# Side-chain replacements in a nanobody against a DUF1330 protein

The target is a DUF1330 domain-containing protein from Rhodospirillales.

Target sequence: MAAYVIYNLTELVDEKAMGDYVQKFNAMFGKYDGKVLAIAPDFDVLEGDWNAERVVIIEFADMHALKRWHDADEYHPLIKLRQSAARGDMIALTGLG

Starting nanobody, numbered sequentially along the chain: QVQLVESGGGLVQAGGSLRLSCAASGSSIDDYVIGWYRQAPGKQREVVATSRVIGRPTYADSVKGRFTISRDNDKNTVDLQMNNLKPEDTADYYCRAIDVRDYWYGYYYWGQGTQVTVSS

Computed backbone of the complex, before any changes:
Amino acid sequence: MAAYVIYNLTELVDEKAMGDYVQKFNAMFGKYDGKVLAIAPDFDVLEGDWNAERVVIIEFADMHALKRWHDADEYHPLIKLRQSAARGDMIALTGLG
Amino acid sequence: QVQLVESGGGLVQAGGSLRLSCAASGSSIDDYVIGWYRQAPGKQREVVATSRVIGRPTYADSVKGRFTISRDNDKNTVDLQMNNLKPEDTADYYCRAIDVRDYWYGYYYWGQGTQVTVSS
Repeated sequence: MAAYVIYNLTELVDEKAMGDYVQKFNAMFGKYDGKVLAIAPDFDVLEGDWNAERVVIIEFADMHALKRWHDADEYHPLIKLRQSAARGDMIALTGLG
Repeated sequence: QVQLVESGGGLVQAGGSLRLSCAASGSSIDDYVIGWYRQAPGKQREVVATSRVIGRPTYADSVKGRFTISRDNDKNTVDLQMNNLKPEDTADYYCRAIDVRDYWYGYYYWGQGTQVTVSS
């Protein structure tokens, strides 16, 4: 079953660090067979309070593939860089297929 | 590229009102998410309100019900109407634009700011 990362970037703190992160993410991500479905600075809040600057959605073949990326040794320093650049919340979930 | 110039800041008594304007040039605001931000002395810059292209505006909790952000596509401006001002609203106010067509989050355009002082 497909798996999804949803990243809710709530506040950009360091624009230069985020640019650096994006460049490094793009350089390494191709080997993990993920598909970036959305990188959205523009959205409509239909219900509730959704305080975000950007919403990112990434699709993987399954949860094992998703965790292979997120838990990769080479990605760990990029997690630190991303977190220094922005506040946000990231979840992983399984689709229904 | 878009260029942003803020105006409308000044000194106002608590309880008063002020309207800030973010004038864009070089590009249409139709292509941009534009937010108002503020920075008080010694504090981090924080978002106040965000104007979106496809979505409704959103507001920081501290300004909900008092501030209103609006777009004027004819004037190419994004304004912030600030009502019932409090001394805590004293800050430099900045507008920032993000191009909605830029998937990779690399293009942020800031104005130079306008100062708001709210006296008690």

Nothing here has been measured: every structure and every effect on binding is a computed prediction.

## 1. Arg52Lys and Arg96Lys

The binder's Arg52, in CDR2, rests against target Phe43 and hydrogen-bonds to the backbone of target Ala52; its Arg96, in CDR3, forms a salt bridge with target Glu53. Our model suggests that replacing both with lysine hinders recognition, so the starting design remains the incumbent, the best so far.

Both lysines merely graze the target, and binder Lys64 loses its salt bridge to target Asp49. Charge is conserved, so arginine's reach and flat guanidinium group probably matter at one or both sites.

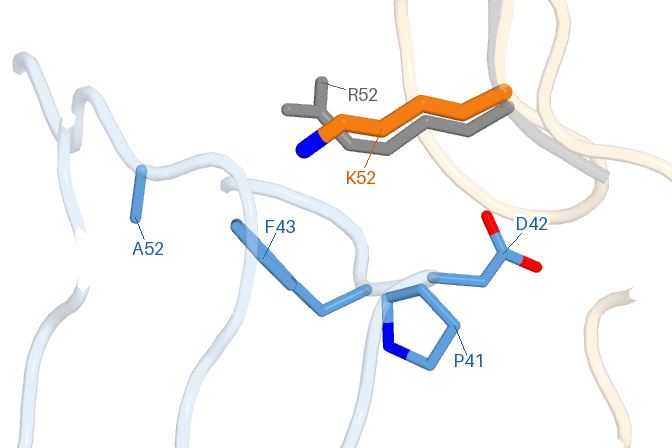
Arg52Lys beside target Asp42, Phe43 and Ala52, with the old side chain gray, the new one orange and target residues blue. In every panel, a dashed line is a polar contact in that particular model; the discussion ignores those that don't recur across predictions.

## 2. Gly55Ile and Tyr108Val

Gly55, in CDR2, skims target Asp42, Phe43 and Asp44, while Tyr108, in CDR3, lies against target Leu12 and Glu15. This mutant's predicted binding is far weaker than the incumbent's.

No reliable placement emerges. Isoleucine may crowd the loop, or valine may be too short to replace the ring.

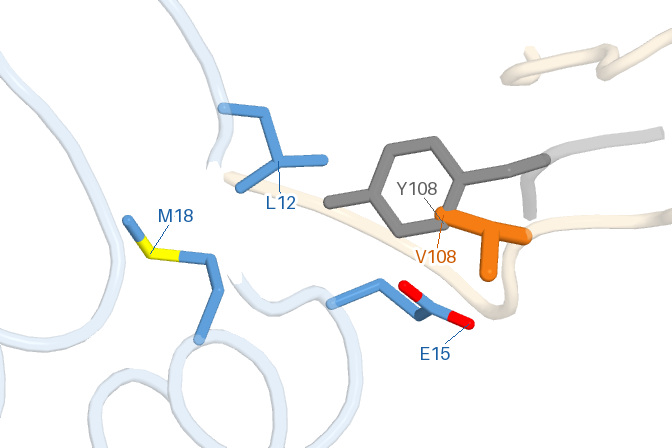
Tyr108Val near target Leu12, Glu15 and Met18.

## 3. Arg56Leu and Asp102Pro

Arg56, in CDR2, holds target Asp44 by a backbone hydrogen bond and a salt bridge; Asp102, in CDR3, brushes target Arg54. Were the binder to take on these replacements, the expected result would be a loss of binding.

Leu56 keeps the backbone bond but cannot pair with the acid, and Pro102 makes no lasting contact. The missing charges plausibly outweigh new packing between binder Val53 and target Asp42.

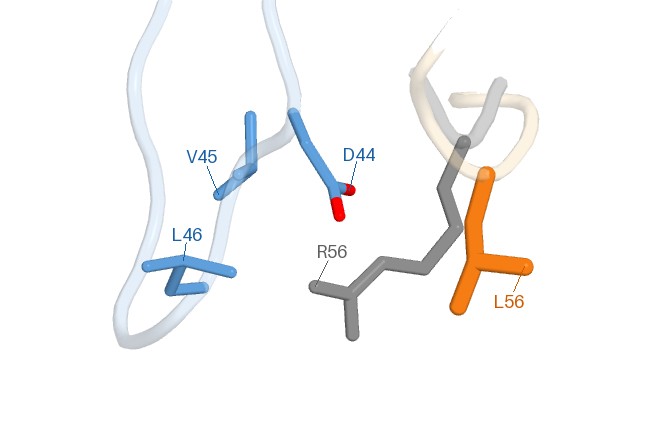
Arg56Leu beside target Asp44, Val45 and Leu46.

## 4. Arg52Tyr and Ile54Val

Binder Arg52 meets target Phe43 and Ala52. Nearby, Ile54 nestles against target Asp42 and Phe43, bonding to Asp42 through its backbone. In the model, this mutant seems to bind much less strongly than the incumbent.

Its position is uncertain, but both replacements could weaken CDR2's hold around target Phe43.

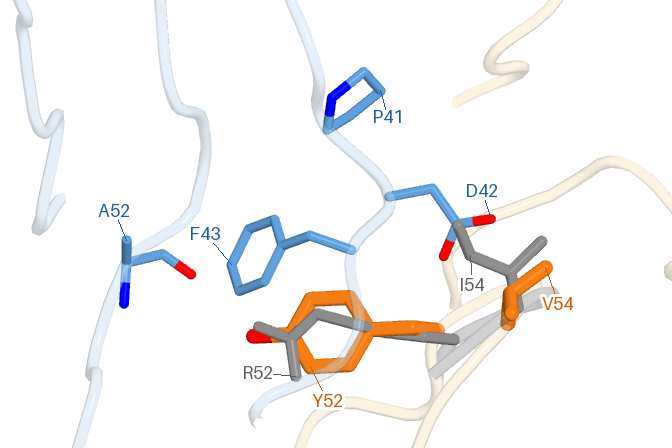
Arg52Tyr and Ile54Val laid onto the earlier design's pose, near target Asp42, Phe43 and Ala52.

## 5. Arg96Tyr and Asp102Lys

Binder Arg96 pairs with target Glu53, and Asp102 sits just within reach of target Arg54. The mutant's modelled complex is likely far looser than the incumbent's.

The binder finds no dependable orientation. Tyrosine cannot form the salt bridge, and lysine brings like charges together, so either could be responsible.

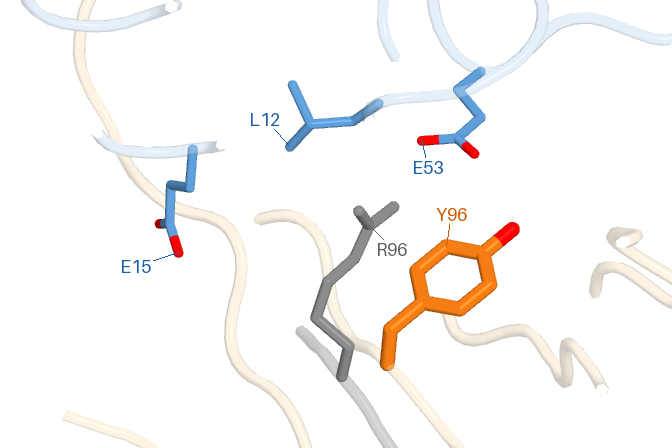
Arg96Tyr near target Leu12, Glu15 and Glu53.

## 6. Val33Leu and Arg56Tyr

Val33, in CDR1, touches target Pro41 and Asp42, while binder Arg56 pairs with target Asp44. Our model suggests that these replacements greatly hinder recognition.

Leu33 meets only Asp42, and Tyr56 keeps only the backbone bond. In CDR3, Trp104 loses target Val22 and Tyr105 loses target Arg54, hinting that the whole binder shifts.

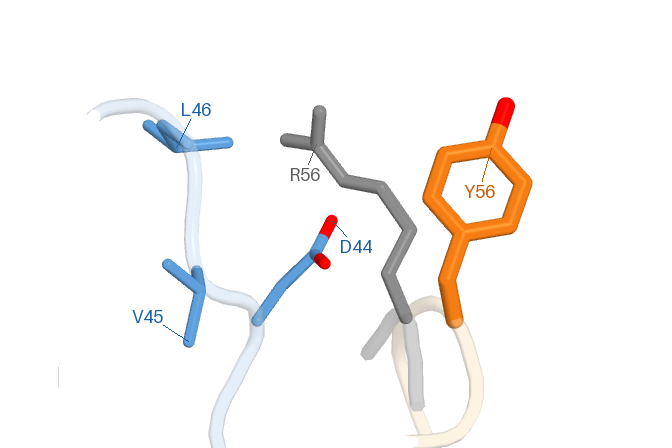
Arg56Tyr beside target Asp44, Val45 and Leu46.

## 7. Trp104Ser and Tyr105Phe

In CDR3, Trp104 covers target Val22, Asn26 and Ile39, and Tyr105 contacts target Leu9, Met18 and Arg54. This mutant's predicted binding is stronger than the incumbent's, and both replacements are carried forward.

Ser104 only grazes Val22, but Phe105 adds Val22 and Ile39 to the tyrosine's partners. Target Arg54 gains a salt bridge and backbone hydrogen bond from binder Asp102, plus packing from Tyr108. Removing the bulky indole and the hydroxyl may let the ring settle into this largely hydrophobic patch.

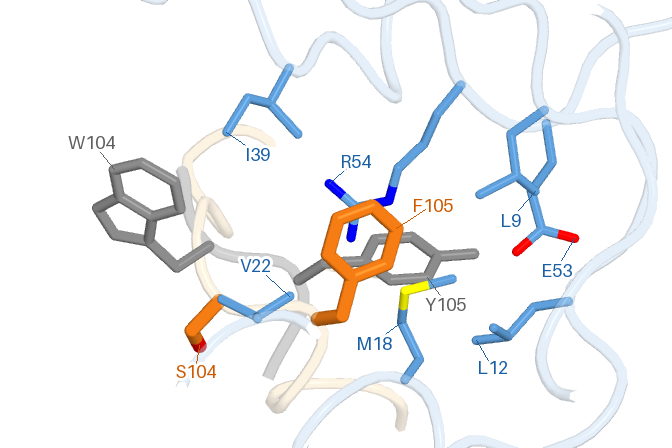
Tyr105Phe and Trp104Ser among target Leu9, Met18, Val22, Ile39 and Arg54.

## 8. Gly55Phe and Phe105Ile

Binder Gly55 lies close to target Asp42 through Asp44, and Phe105 occupies the hydrophobic patch. With these replacements, the expected result would be a large loss of binding.

The model cannot place this mutant with confidence. Position 55 may lack room for a side chain, and isoleucine may not span the patch as a ring does.

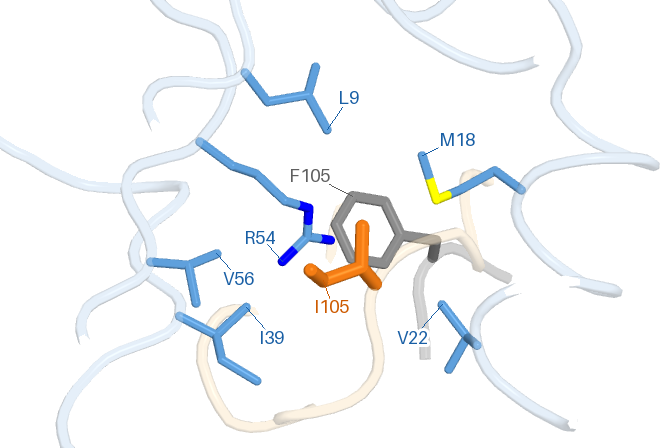
Phe105Ile among target Leu9, Met18, Val22, Ile39 and Arg54.

## 9. Asp99Glu and Tyr108Gln

Asp99, in CDR3, brushes target Pro41. Binder Tyr108 lies against target Leu12, Glu15 and Arg54, hydrogen-bonding to the last. This mutant seems, by prediction, to bind less strongly than the incumbent.

Glu99 remains peripheral. Gln108 keeps Leu12 and Glu15, adding a backbone bond to Glu15, but loses Arg54, which is the likelier cost.

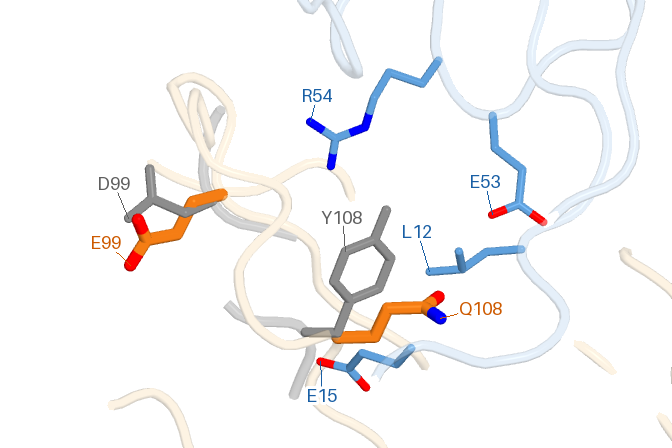
Tyr108Gln and Asp99Glu, with target Leu12, Glu15, Glu53 and Arg54.

## 10. Gly55Lys and Arg96Asn

Binder Gly55 skirts the acidic target loop around Asp42, and Arg96 pairs with target Glu53. The computed complex is likely much looser than the incumbent's.

No trustworthy arrangement appears. Lysine might seem suited to the nearby acids, but it may not fit, while asparagine gives up arginine's charge and length.

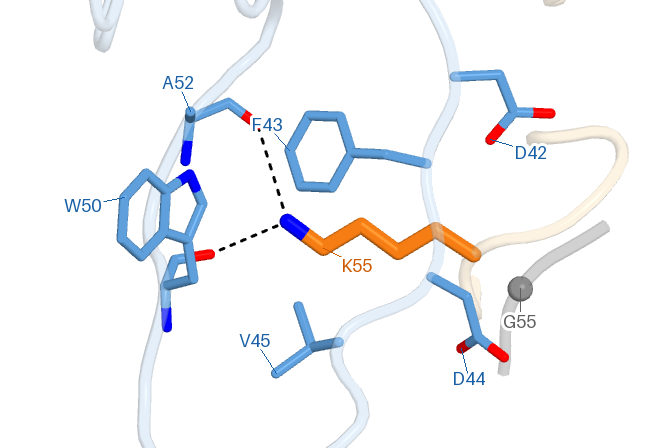
Gly55Lys near target Asp42, Phe43, Asp44 and Trp50.

## 11. Ser104Thr and Tyr107Gly

Binder Ser104 grazes target Val22, and Tyr107 has no persistent partner on the target. Our model suggests that these replacements leave recognition about the same, and the incumbent stays.

Thr104 touches Val22 just as lightly, and Gly107 makes no lasting contact. Neither side chain appears to bear much load.

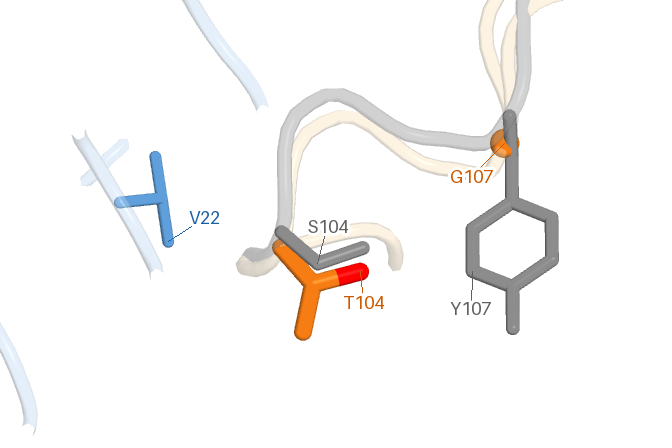
Ser104Thr and Tyr107Gly, with target Val22.

## 12. Arg56Val and Phe105Tyr

Binder Arg56 pairs with target Asp44, and Phe105 spans the patch from target Leu9 to Ile39. This mutant's predicted binding is far weaker than the incumbent's.

Val56 retains the backbone bond without the salt bridge. Tyr105 keeps target Val22, Ile39 and Arg54 but loses Leu9 and Met18. The hydroxyl may suit this patch poorly, although the lost charge could also explain the drop.

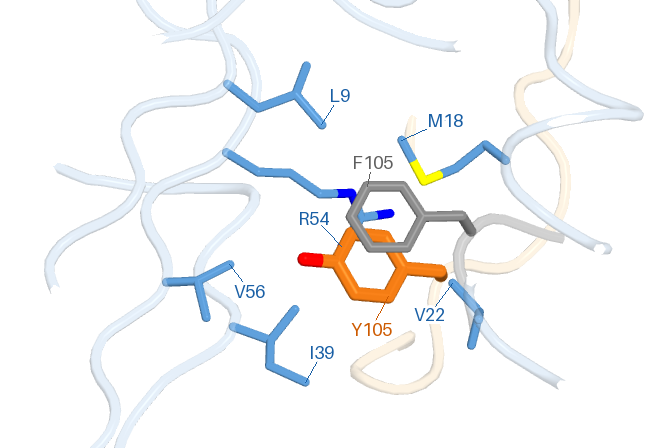
Phe105Tyr among target Leu9, Met18, Val22, Ile39 and Arg54.

## 13. Arg52Leu and Ile98Tyr

Binder Arg52 engages target Phe43 and Ala52, while Ile98, in CDR3, leans on target Pro41. Were the binder to adopt this pair, the model would expect a severe loss of binding.

Its placement is unresolved. Leucine's side chain cannot supply arginine's hydrogen bond, and tyrosine may be too large beside Pro41.

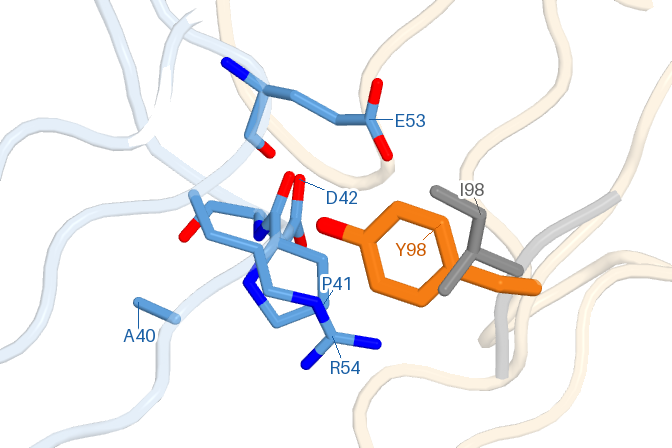
Ile98Tyr laid onto the earlier design's pose, near target Pro41, Asp42, Glu53 and Arg54.

## 14. Val100Ala and Tyr108Trp

Val100, in CDR3, touches target Asp42, and binder Tyr108 links target Leu12 and Glu15 with Arg54. The mutant seems to bind less strongly than the incumbent in the prediction.

Ala100 still meets Asp42. Trp108 keeps Leu12 and Glu15 and reaches target Met18, but lets go of Arg54. A larger ring apparently does not make up for tyrosine's hydrogen bond, though the smaller alanine may contribute.

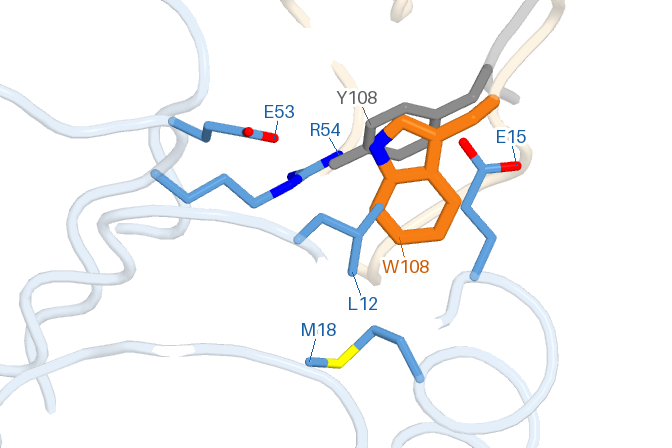
Tyr108Trp near target Leu12, Glu15, Met18 and Arg54.

## 15. Ile98Val and Tyr103Thr

In CDR3, Ile98 rests on target Pro41 and Tyr103 on target Ile39. The modelled complex is likely tighter than the incumbent's, so both replacements are carried forward.

Val98 and Thr103 keep the same partners, while binder Tyr108 stops packing against target Arg54 but retains its hydrogen bond. Smaller side chains may ease the fit, though the contacts do not explain the gain.

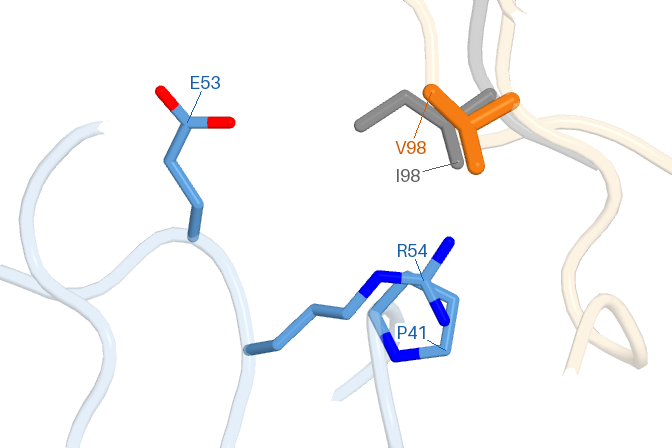
Ile98Val near target Pro41, Glu53 and Arg54.

## 16. Val33Gly and Tyr108Gly

Binder Val33 now contacts target Asp42, and Tyr108 meets target Leu12, Glu15 and Arg54. Our model suggests that these replacements sharply hinder recognition.

Gly33 only skims Asp42, Gly108 only skims Glu15, and binder Arg52 loses its bond to target Ala52. Binder Tyr107 picks up Leu12 and the Glu15 backbone, and Phe105 reaches target Val56, but this rearrangement apparently cannot replace the missing side chains.

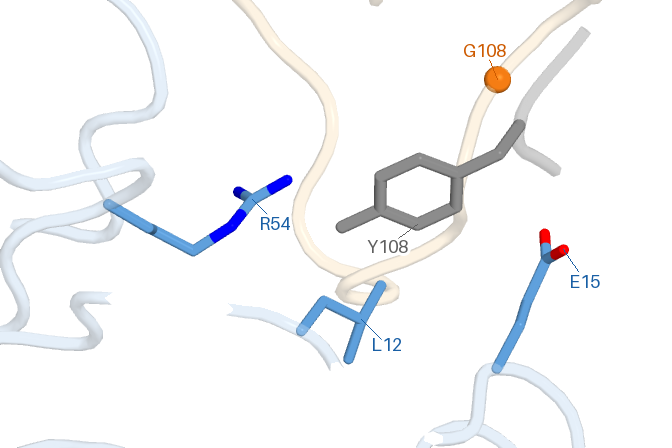
Tyr108Gly near target Leu12, Glu15 and Arg54.

## 17. Asp30Asn and Val100Ile

Asp30, in CDR1, makes no lasting target contact, and binder Val100 touches target Asp42. This mutant's predicted binding is on par with the incumbent's, so neither replacement is kept.

Asn30 stays uninvolved, Ile100 still meets Asp42, and binder Phe105 trades target Ile39 for Leu12. Position 100 seems to accommodate the extra carbon.

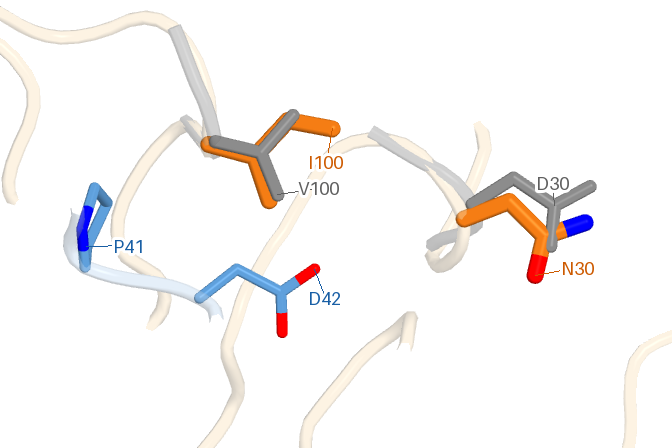
Val100Ile and Asp30Asn, with target Pro41 and Asp42.

## 18. Arg52Tyr and Tyr108His

Binder Arg52 hydrogen-bonds to target Ala52 beside Phe43, and Tyr108 to target Arg54 beside Leu12 and Glu15. Taking on both replacements would be expected to cause a large loss of binding.

The model settles on no convincing complex. Rings of a different reach may miss the original hydrogen bonds, and the blame cannot be divided.

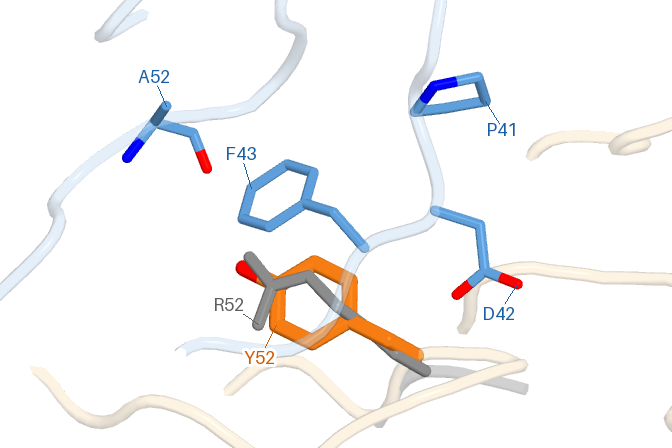
Arg52Tyr laid onto the earlier design's pose, near target Asp42, Phe43 and Ala52.

## 19. Asp30Asn and Gly106Thr

Neither binder Asp30 nor Gly106, in CDR3, touches the target consistently. In the model, this mutant seems to bind about as strongly as the incumbent, which stays.

Neither new residue gains a stable contact, which probably explains the tolerance.

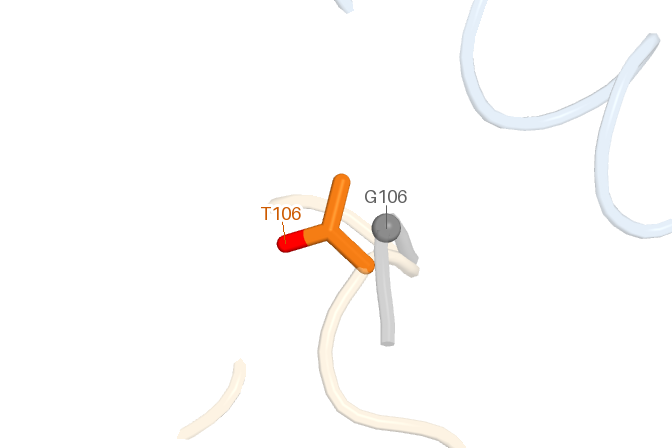
Gly106Thr, with no target residue close enough to be drawn.

## What the predictions favor

The best design is mutant 15, carrying Ile98Val, Tyr103Thr, Trp104Ser and Tyr105Phe. It is predicted to bind better than the start, with moderate confidence in its interface.

Final sequence: QVQLVESGGGLVQAGGSLRLSCAASGSSIDDYVIGWYRQAPGKQREVVATSRVIGRPTYADSVKGRFTISRDNDKNTVDLQMNNLKPEDTADYYCRAVDVRDTSFGYYYWGQGTQVTVSS

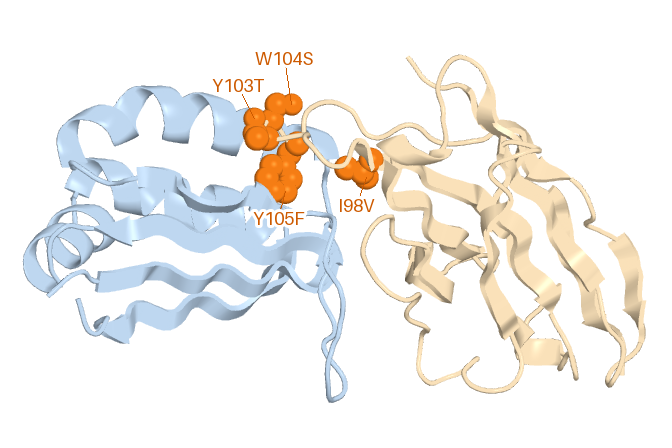
The final complex, with the target pale blue, the binder pale orange and side chains that differ from the start as orange spheres.

Because replacements came in pairs, preferences at single positions are inferences. Along the target's acidic stretch, the predictions favor arginine at binder position 52 for Phe43 and the Ala52 backbone, at 56 for Asp44 and at 96 for Glu53, with binder Lys64 reaching target Asp49. Binder Val53 and Ile54 bond to target Asp42 through their backbones, and position 55 appears best left as glycine.

The target's Leu9, Met18, Val22 and Ile39 patch favors phenylalanine at binder position 105, with serine or threonine at 104. Target Arg54 is served by binder Asp102 and Tyr108, whose ring also covers target Leu12 and Glu15; framework Trp110 hydrogen-bonds to that glutamate. Compact side chains at binder positions 33, 98, 100 and 103 suit the surface from target Ile39 to Asp42, while positions 30, 106 and 107 tolerate the replacements tried.

The predictions argue against replacing the interface arginines, even with lysine, adding a side chain at 55, or giving up Phe105 or Tyr108.